User: How does this starting nanobody sit on its target, a nonstructural protein from unclassified Microviridae, or possibly one domain of it?

Nanobody: QVQLQESGGGLVAAGGSLRLSCAASGNTSGIKAVGWYRQAPGKERELVASIFGADLTDYADSVKGRFTISRDNAKNTVYLAMASLKPEDTAVYYCAASTKVLLPEVPDVEKQVDYWGQGTQVTVSS

Target: MKHAVFSVRDTCVGSFLLPMFFQNGAAAVRALGDAVNRPDKDNNFHQHPEHYQLYRVGDFDDETGMLESQVPEFLVDCQSLVR

A model of the two together, with the target as the first chain:
């Protein structure tokens, strides 16, 4: 089975955070939306949602152990996930 | 301002199909999501499908596998293809647009809606 691989880009430093696995883009958006709306002072997604963007970056095949990269595909910005 | 116009509703036999359209006009540059809500008589309005971001989609459990949301950006139009229709799908269907992502799983997601269409009736006969 292939698992989609996602990463959040920090636009202030121009780098991508450690990758994450979700079943699909909608699942990634739900999880990131929950993180964006957790009201902790040390939660940068909540404090500065305008700095973060969600991308799809590849796939992981759990039968072969292969990571398959792609050109990062922009999905949503975290500011649009604020509730 | 954004104006939303639904079309494609009507009467259909159970097991049938319909395709709803939502044409958007005005300044749509800030719109991040378009969704379809429905309201059956005596029930609260519920979000059944949403399209957002880079054509990501999400659906209420009650319509998964039967409904498909899509869009044509060149026409500023969002579609809801409804298949395997049931009498329980009978409702007024509303197009909704927002500057925020709309997810059916989020409590009170209707509060995120910025613009509403006038609604189109879908009636599924048994």
């Amino acid at each position: 089975m292939k698992h989609a691989v996602f990463s959040v880009r920090d636009t202030c430093v121009g780098s991508f955070l450690l990758p994450m696995f979700f079943q699909n883009g909608a699942a990634a958006v739900r999880a990131l939306g929950d993180a964006v709306n957790r009201p902790d002072k040390d939660n940068n997604f909540h404090q500065h949602p305008e700095h973060y963007q969600l991308y799809r970056v590849g796939d992981f095949d759990d039968e072969t152990g292969m990571l398959e990269s792609q050109v990062p595909e922009f999905l949503v910005d975290c500011q649009s996930l604020v509730r | 301002q954004v104006q939303l116009q639904e079309s494609g509703g009507g009467l259909v036999a159970a097991g049938g199909s319909l395709r709803l359209s939502c044409a958007a006009s005005g300044n749509t540059s800030g719109i991040k999501a378009v969704g379809w809500y429905r309201q059956a008589p005596g029930k609260e309005r519920e979000l059944v499908a949403s399209i957002f971001g880079a054509d990501l989609t999400d659906y209420a459990d009650s319509v998964k596998g039967r409904f498909t949301i899509s869009r044509d950006n060149a026409k500023n139009t969002v579609y809801l293809a409804m298949a395997s229709l049931k009498p329980e799908d009978t409702a007024v269907y509303y197009c909704a647009a927002s500057t925020k992502v709309l997810l059916p799983e989020v409590p009170d997601v209707e509060k995120q809606v910025d613009y509403w269409g006038q609604g189109t009736q879908v009636t599924v006969s048994s």

Reply: All three CDRs take part. With each chain numbered sequentially, not by an antibody scheme, CDR1 meets target D77 and S80, while CDR2 lies against the helix carrying G25, V29 and R30 and the strand at L75. CDR3 spans that helix and target residues Q79 to R83. The structures and binding effects described here are computed predictions, not measurements.

User: Binder L103 rests against target V29 and R30. What does L103->K do?

Reply: It is predicted to be strongly deleterious, and no reliable binding arrangement emerges. Lysine probably brings an unwelcome positive charge beside R30 and the nonpolar V29.

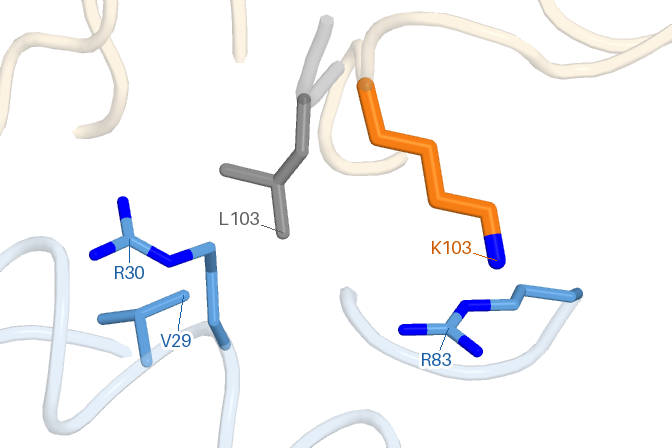
L103->K is overlaid on the earlier design's pose near target V29, R30 and R83, with the old side chain gray, the new one orange and target residues blue. In every panel, a dashed line is a polar contact in that particular model; some don't hold up in repeat predictions, and the text doesn't count them.

User: Binder K100 hydrogen-bonds to the target's Q79 backbone and touches S80. What about K100->S?

Reply: This design ranks far worse, and its placement is uncertain. Serine is likely too short to reach the backbone as lysine does.

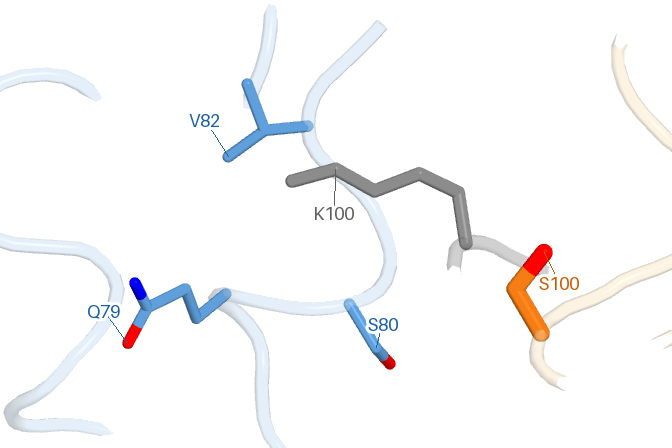
K100->S is shown with target Q79, S80 and V82.

User: And L103->F, at the leucine touching target V29 and R30?

Reply: The substitution is predicted to be neutral, so the starting design remains the template for further changes. Phenylalanine keeps both contacts, suggesting room for a larger nonpolar group. Binder P104 gains a backbone hydrogen bond to R30, while binder A54 loses its contacts with target L75 and binder E105 stops packing against R30.

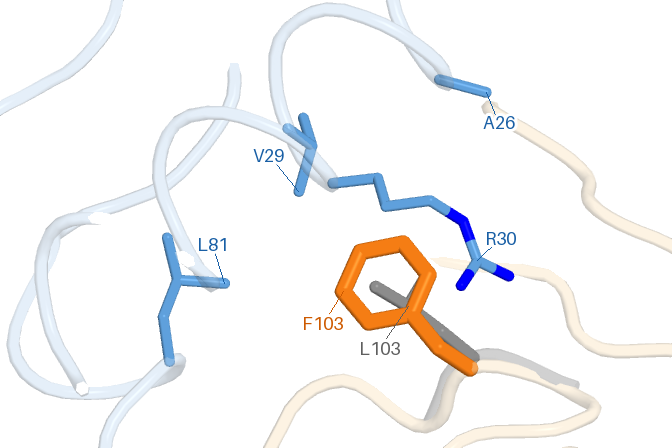
L103->F is shown with target A26, V29, R30 and L81.

User: How does L103->E fare at that same spot?

Reply: It is predicted to destabilize the complex greatly, leaving no dependable pose. Glutamate could in principle pair with target R30, but this site apparently needs nonpolar packing against V29 and the arginine's hydrocarbon stem.

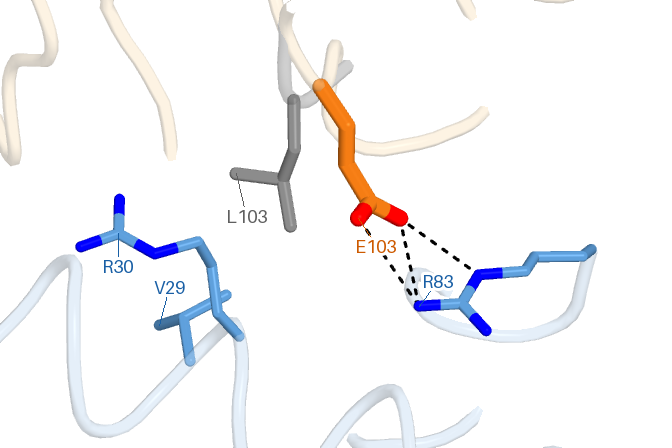
L103->E is shown with target V29, R30 and R83.

User: What about swapping that leucine for its isomer, L103->I?

Reply: It ranks worse. Isoleucine keeps target R30 but loses V29. Binder E105 loses its packing and salt bridge with R30, although K100 gains a hydrogen bond to the target's V82 backbone. Branching nearer the backbone probably fits less well, so shape seems to matter alongside hydrophobicity.

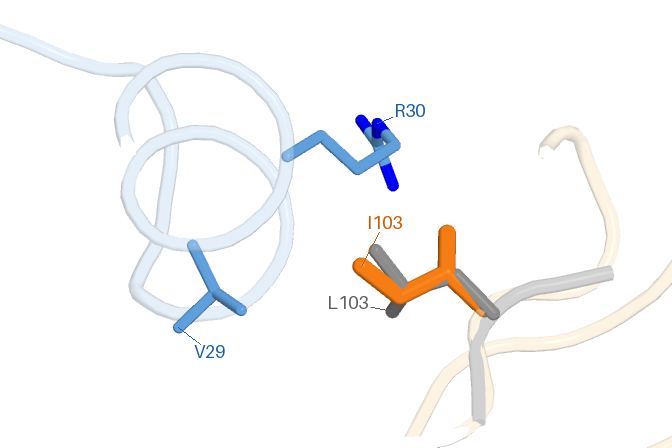
L103->I is shown with target V29 and R30.

User: Binder A33, in CDR1, makes no consistent contact with the target. What happens with A33->S?

Reply: It is predicted to be beneficial, and this design becomes the template. Serine makes no consistent contact either. Binder P104 gains a backbone hydrogen bond to target R30, while binder A54 loses its hold on target L75 and binder E105 its packing against R30. An effect on loop conformation is possible, but the contacts do not explain the gain.

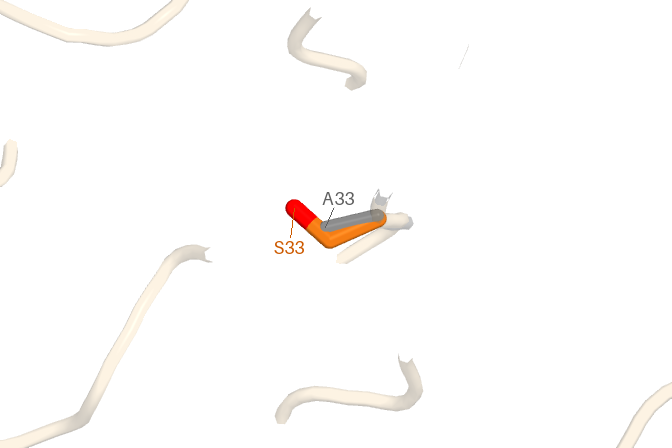
A33->S is shown with no target residue near enough to draw.

User: Binder V101 touches target S80 and L81 and shares a backbone-to-backbone hydrogen bond with S80. What does V101->T do?

Reply: It is predicted to be harmless, but is not carried forward. Threonine keeps the backbone bond and the L81 contact, and trades packing against S80 for another hydrogen bond to it. Its valine-like shape probably makes the exchange an even one.

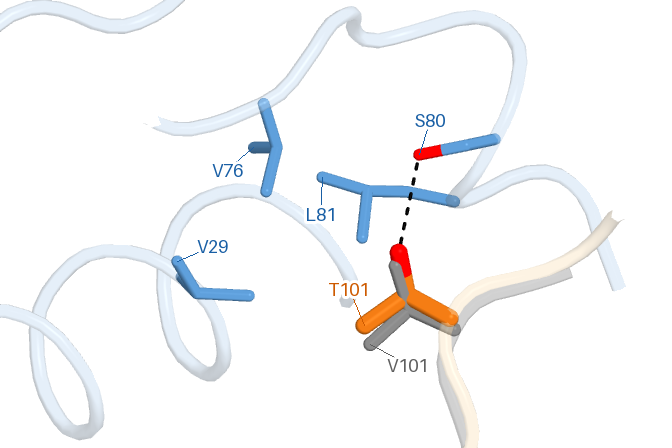
V101->T is shown with target V29, V76, S80 and L81.

User: In CDR2, L56 lies against target G25 and L75. How about L56->H?

Reply: The design ranks far worse. Histidine keeps L75 and hydrogen-bonds to target E73, but loses G25. CDR3 contacts change too: K100 switches from the target's Q79 backbone to that of V82, V101 picks up target V76, and neither still packs against S80. The new bond to E73 apparently cannot replace leucine's close fit against the helix.

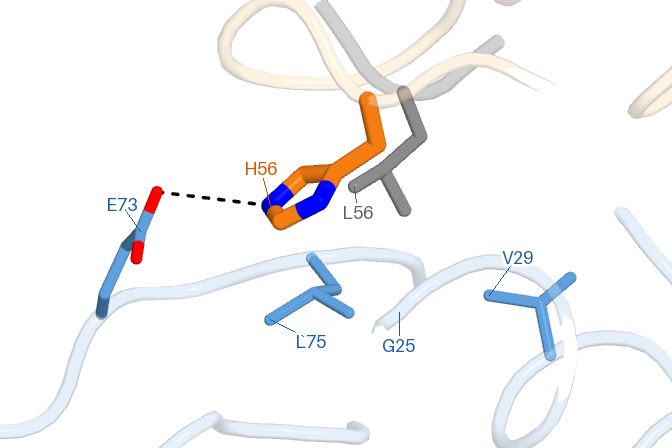
L56->H is shown with target G25, V29, E73 and L75.

User: And L56->F, at that same contact with target G25 and L75?

Reply: It is predicted to be very harmful, with no trustworthy placement. Since both a polar and a nonpolar ring fare badly, the space probably suits leucine's shape better than a rigid, flat group.

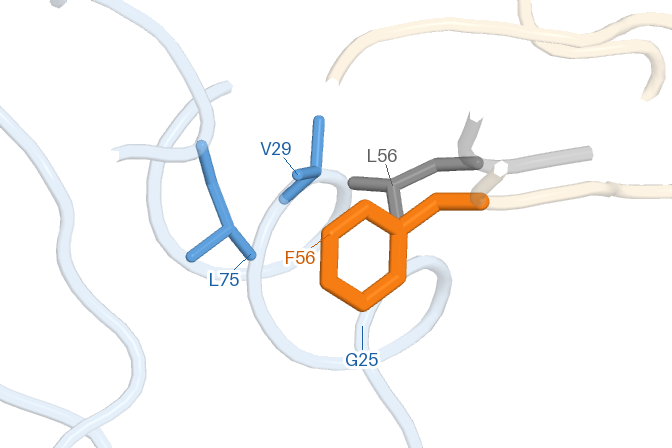
L56->F is shown with target G25, V29 and L75.

User: Binder K32 forms a salt bridge with target D77 and leans on S80. What follows from K32->P?

Reply: It is predicted to destabilize the complex severely, and the binding mode is unresolved. Proline cannot form the salt bridge and may also distort CDR1, two effects this design does not separate.

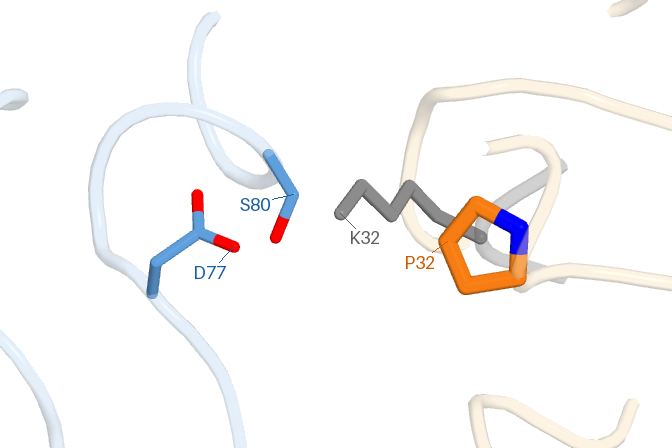
K32->P is overlaid on the earlier design's pose beside target D77 and S80.

User: Back at the valine touching target S80 and L81, what does V101->I do?

Reply: It ranks about level with the template, which stays unchanged. Isoleucine preserves valine's contacts and reaches target V76, while binder K32 loses its packing against S80. The backbone bond, shared by valine, threonine and isoleucine, may matter more than the differences between them.

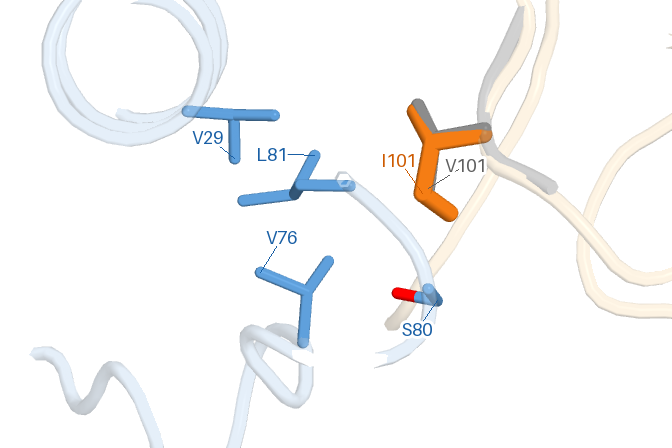
V101->I is shown with target V29, V76, S80 and L81.

User: The backbone of binder P104 hydrogen-bonds to target R30 in this template. What about P104->E?

Reply: It is predicted to be deleterious. Glutamate finds no lasting contact, and binder D58 loses target A26. Binder E105 regains packing against R30 but sits near target D34, a like charge. Proline's rigidity probably helps orient this stretch of CDR3.

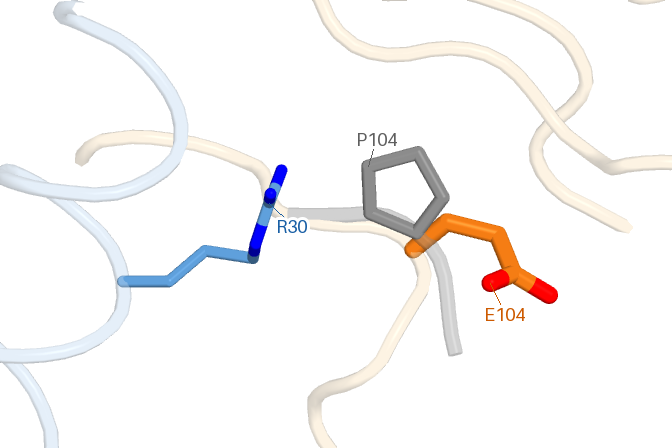
P104->E is shown with target R30.

User: Binder T57 only grazes target A26. How does T57->L fare?

Reply: It ranks far worse and yields no credible pose. So faint a contact does not explain this, though threonine may support the shape of CDR2.

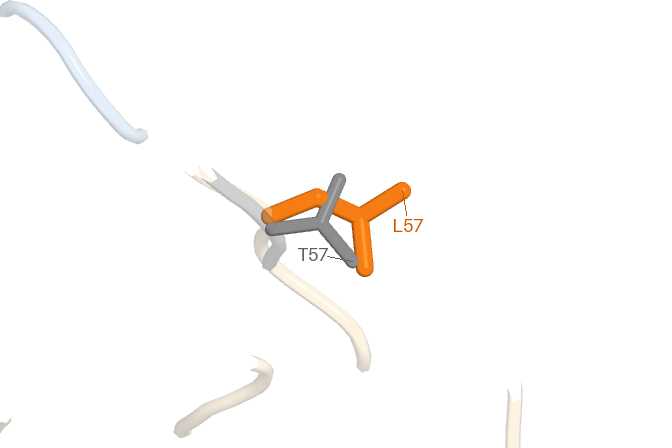
T57->L is shown with no target residue near enough to draw.

User: Binder D58 touches target A26 and forms a salt bridge with R30. What does D58->E do?

Reply: It is predicted to be harmful. The salt bridge survives, but the A26 contact goes, as does binder L103's packing against R30. Binder K100 leaves target Q79 and S80 for the V82 backbone, and binder K111 engages target R83. The longer side chain may nudge the nanobody out of position.

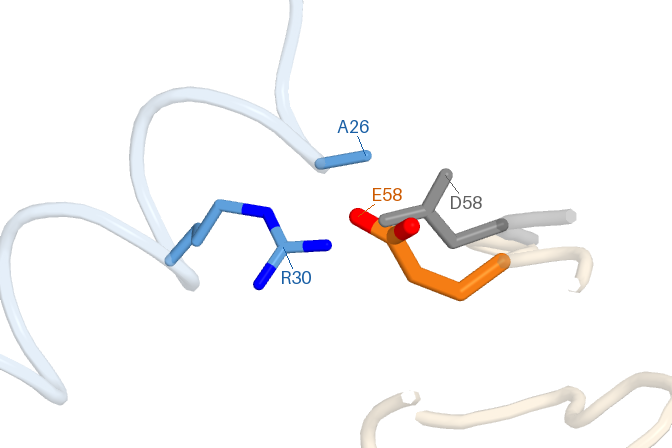
D58->E is shown with target A26 and R30.

User: Binder A54 now just brushes target E73, F74 and L75. And A54->V?

Reply: It is predicted to be neutral, so alanine stays. Valine only skims E73 and F74, suggesting that its extra bulk finds little to pack against on this strand.

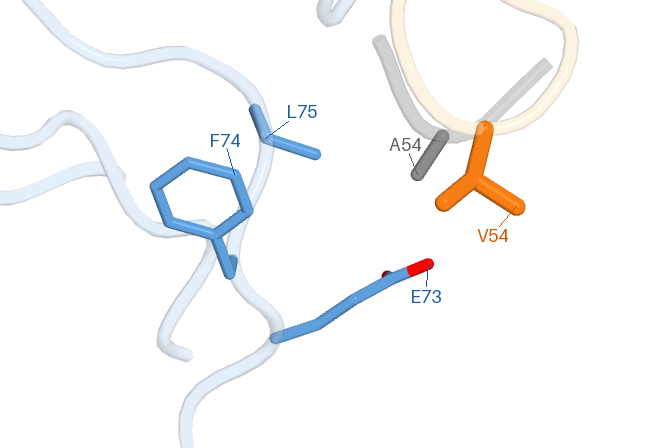
A54->V is shown with target E73, F74 and L75.

User: In CDR3, Q112 hydrogen-bonds to the target's V82 backbone and rests against R83. What happens with Q112->L?

Reply: It is predicted to stabilize the complex, and joins S33 in the template. Leucine gives up the hydrogen bond but keeps R83, and binder A54 recovers its backbone bond and packing with target L75. A nonpolar side chain may suit the arginine's stem better, though the restored strand contact could also contribute.

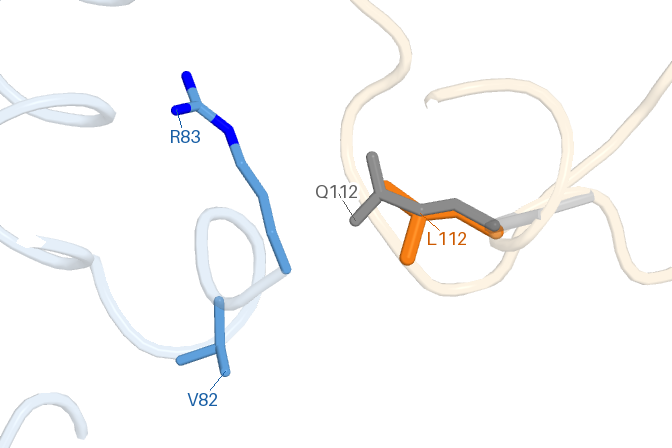
Q112->L is shown with target V82 and R83.

User: Binder F52 sits against target A26 and V29. What does F52->V do?

Reply: It is predicted to be highly deleterious. Valine loses both contacts and only grazes target V76, while binder A54 again lets go of target L75. The large ring probably fills the space against the helix and steadies CDR2.

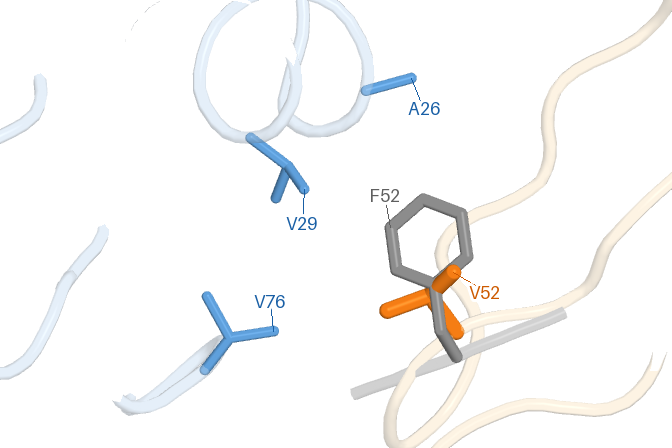
F52->V is shown with target A26, V29 and V76.

User: Which design is best overall?

Reply: A33->S + Q112->L, which ranks far better than the start and has a moderately confident predicted interface.

Its sequence is: QVQLQESGGGLVAAGGSLRLSCAASGNTSGIKSVGWYRQAPGKERELVASIFGADLTDYADSVKGRFTISRDNAKNTVYLAMASLKPEDTAVYYCAASTKVLLPEVPDVEKLVDYWGQGTQVTVSS

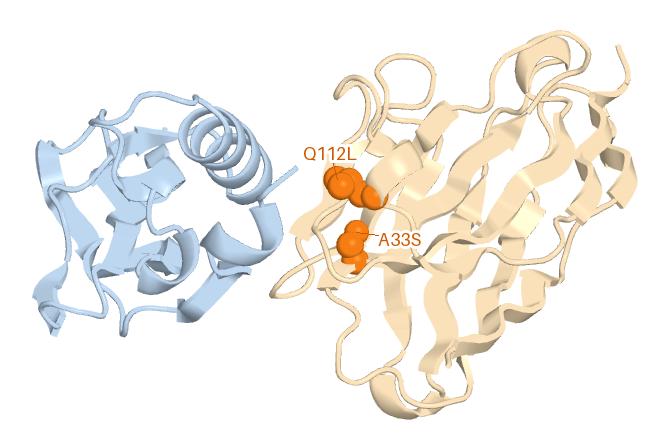
The whole final complex is shown with the target pale blue, the binder pale orange and the side chains from A33->S + Q112->L as orange spheres.

User: What does this target want from a binder?

Reply: The predictions favor well-fitted nonpolar side chains against the target helix from G25 to R30: a large ring at binder position 52, leucine at 56, and leucine or phenylalanine at 103. Around that patch, they favor binder K32 paired with target D77, the short acid D58 paired with target R30, and K100 reaching the target's Q79 backbone. Binder position 101 bonds to target S80 through its backbone and accepts valine, threonine or isoleucine. Leucine is preferred to glutamine at 112, beside target R83, and binder S33, T57 and P104 are favored, possibly for loop shape.

On the binder, the predictions argue against either charge or isoleucine at 103, rings at 56, small replacements at 52 or 100, proline at 32 and a longer acid at 58.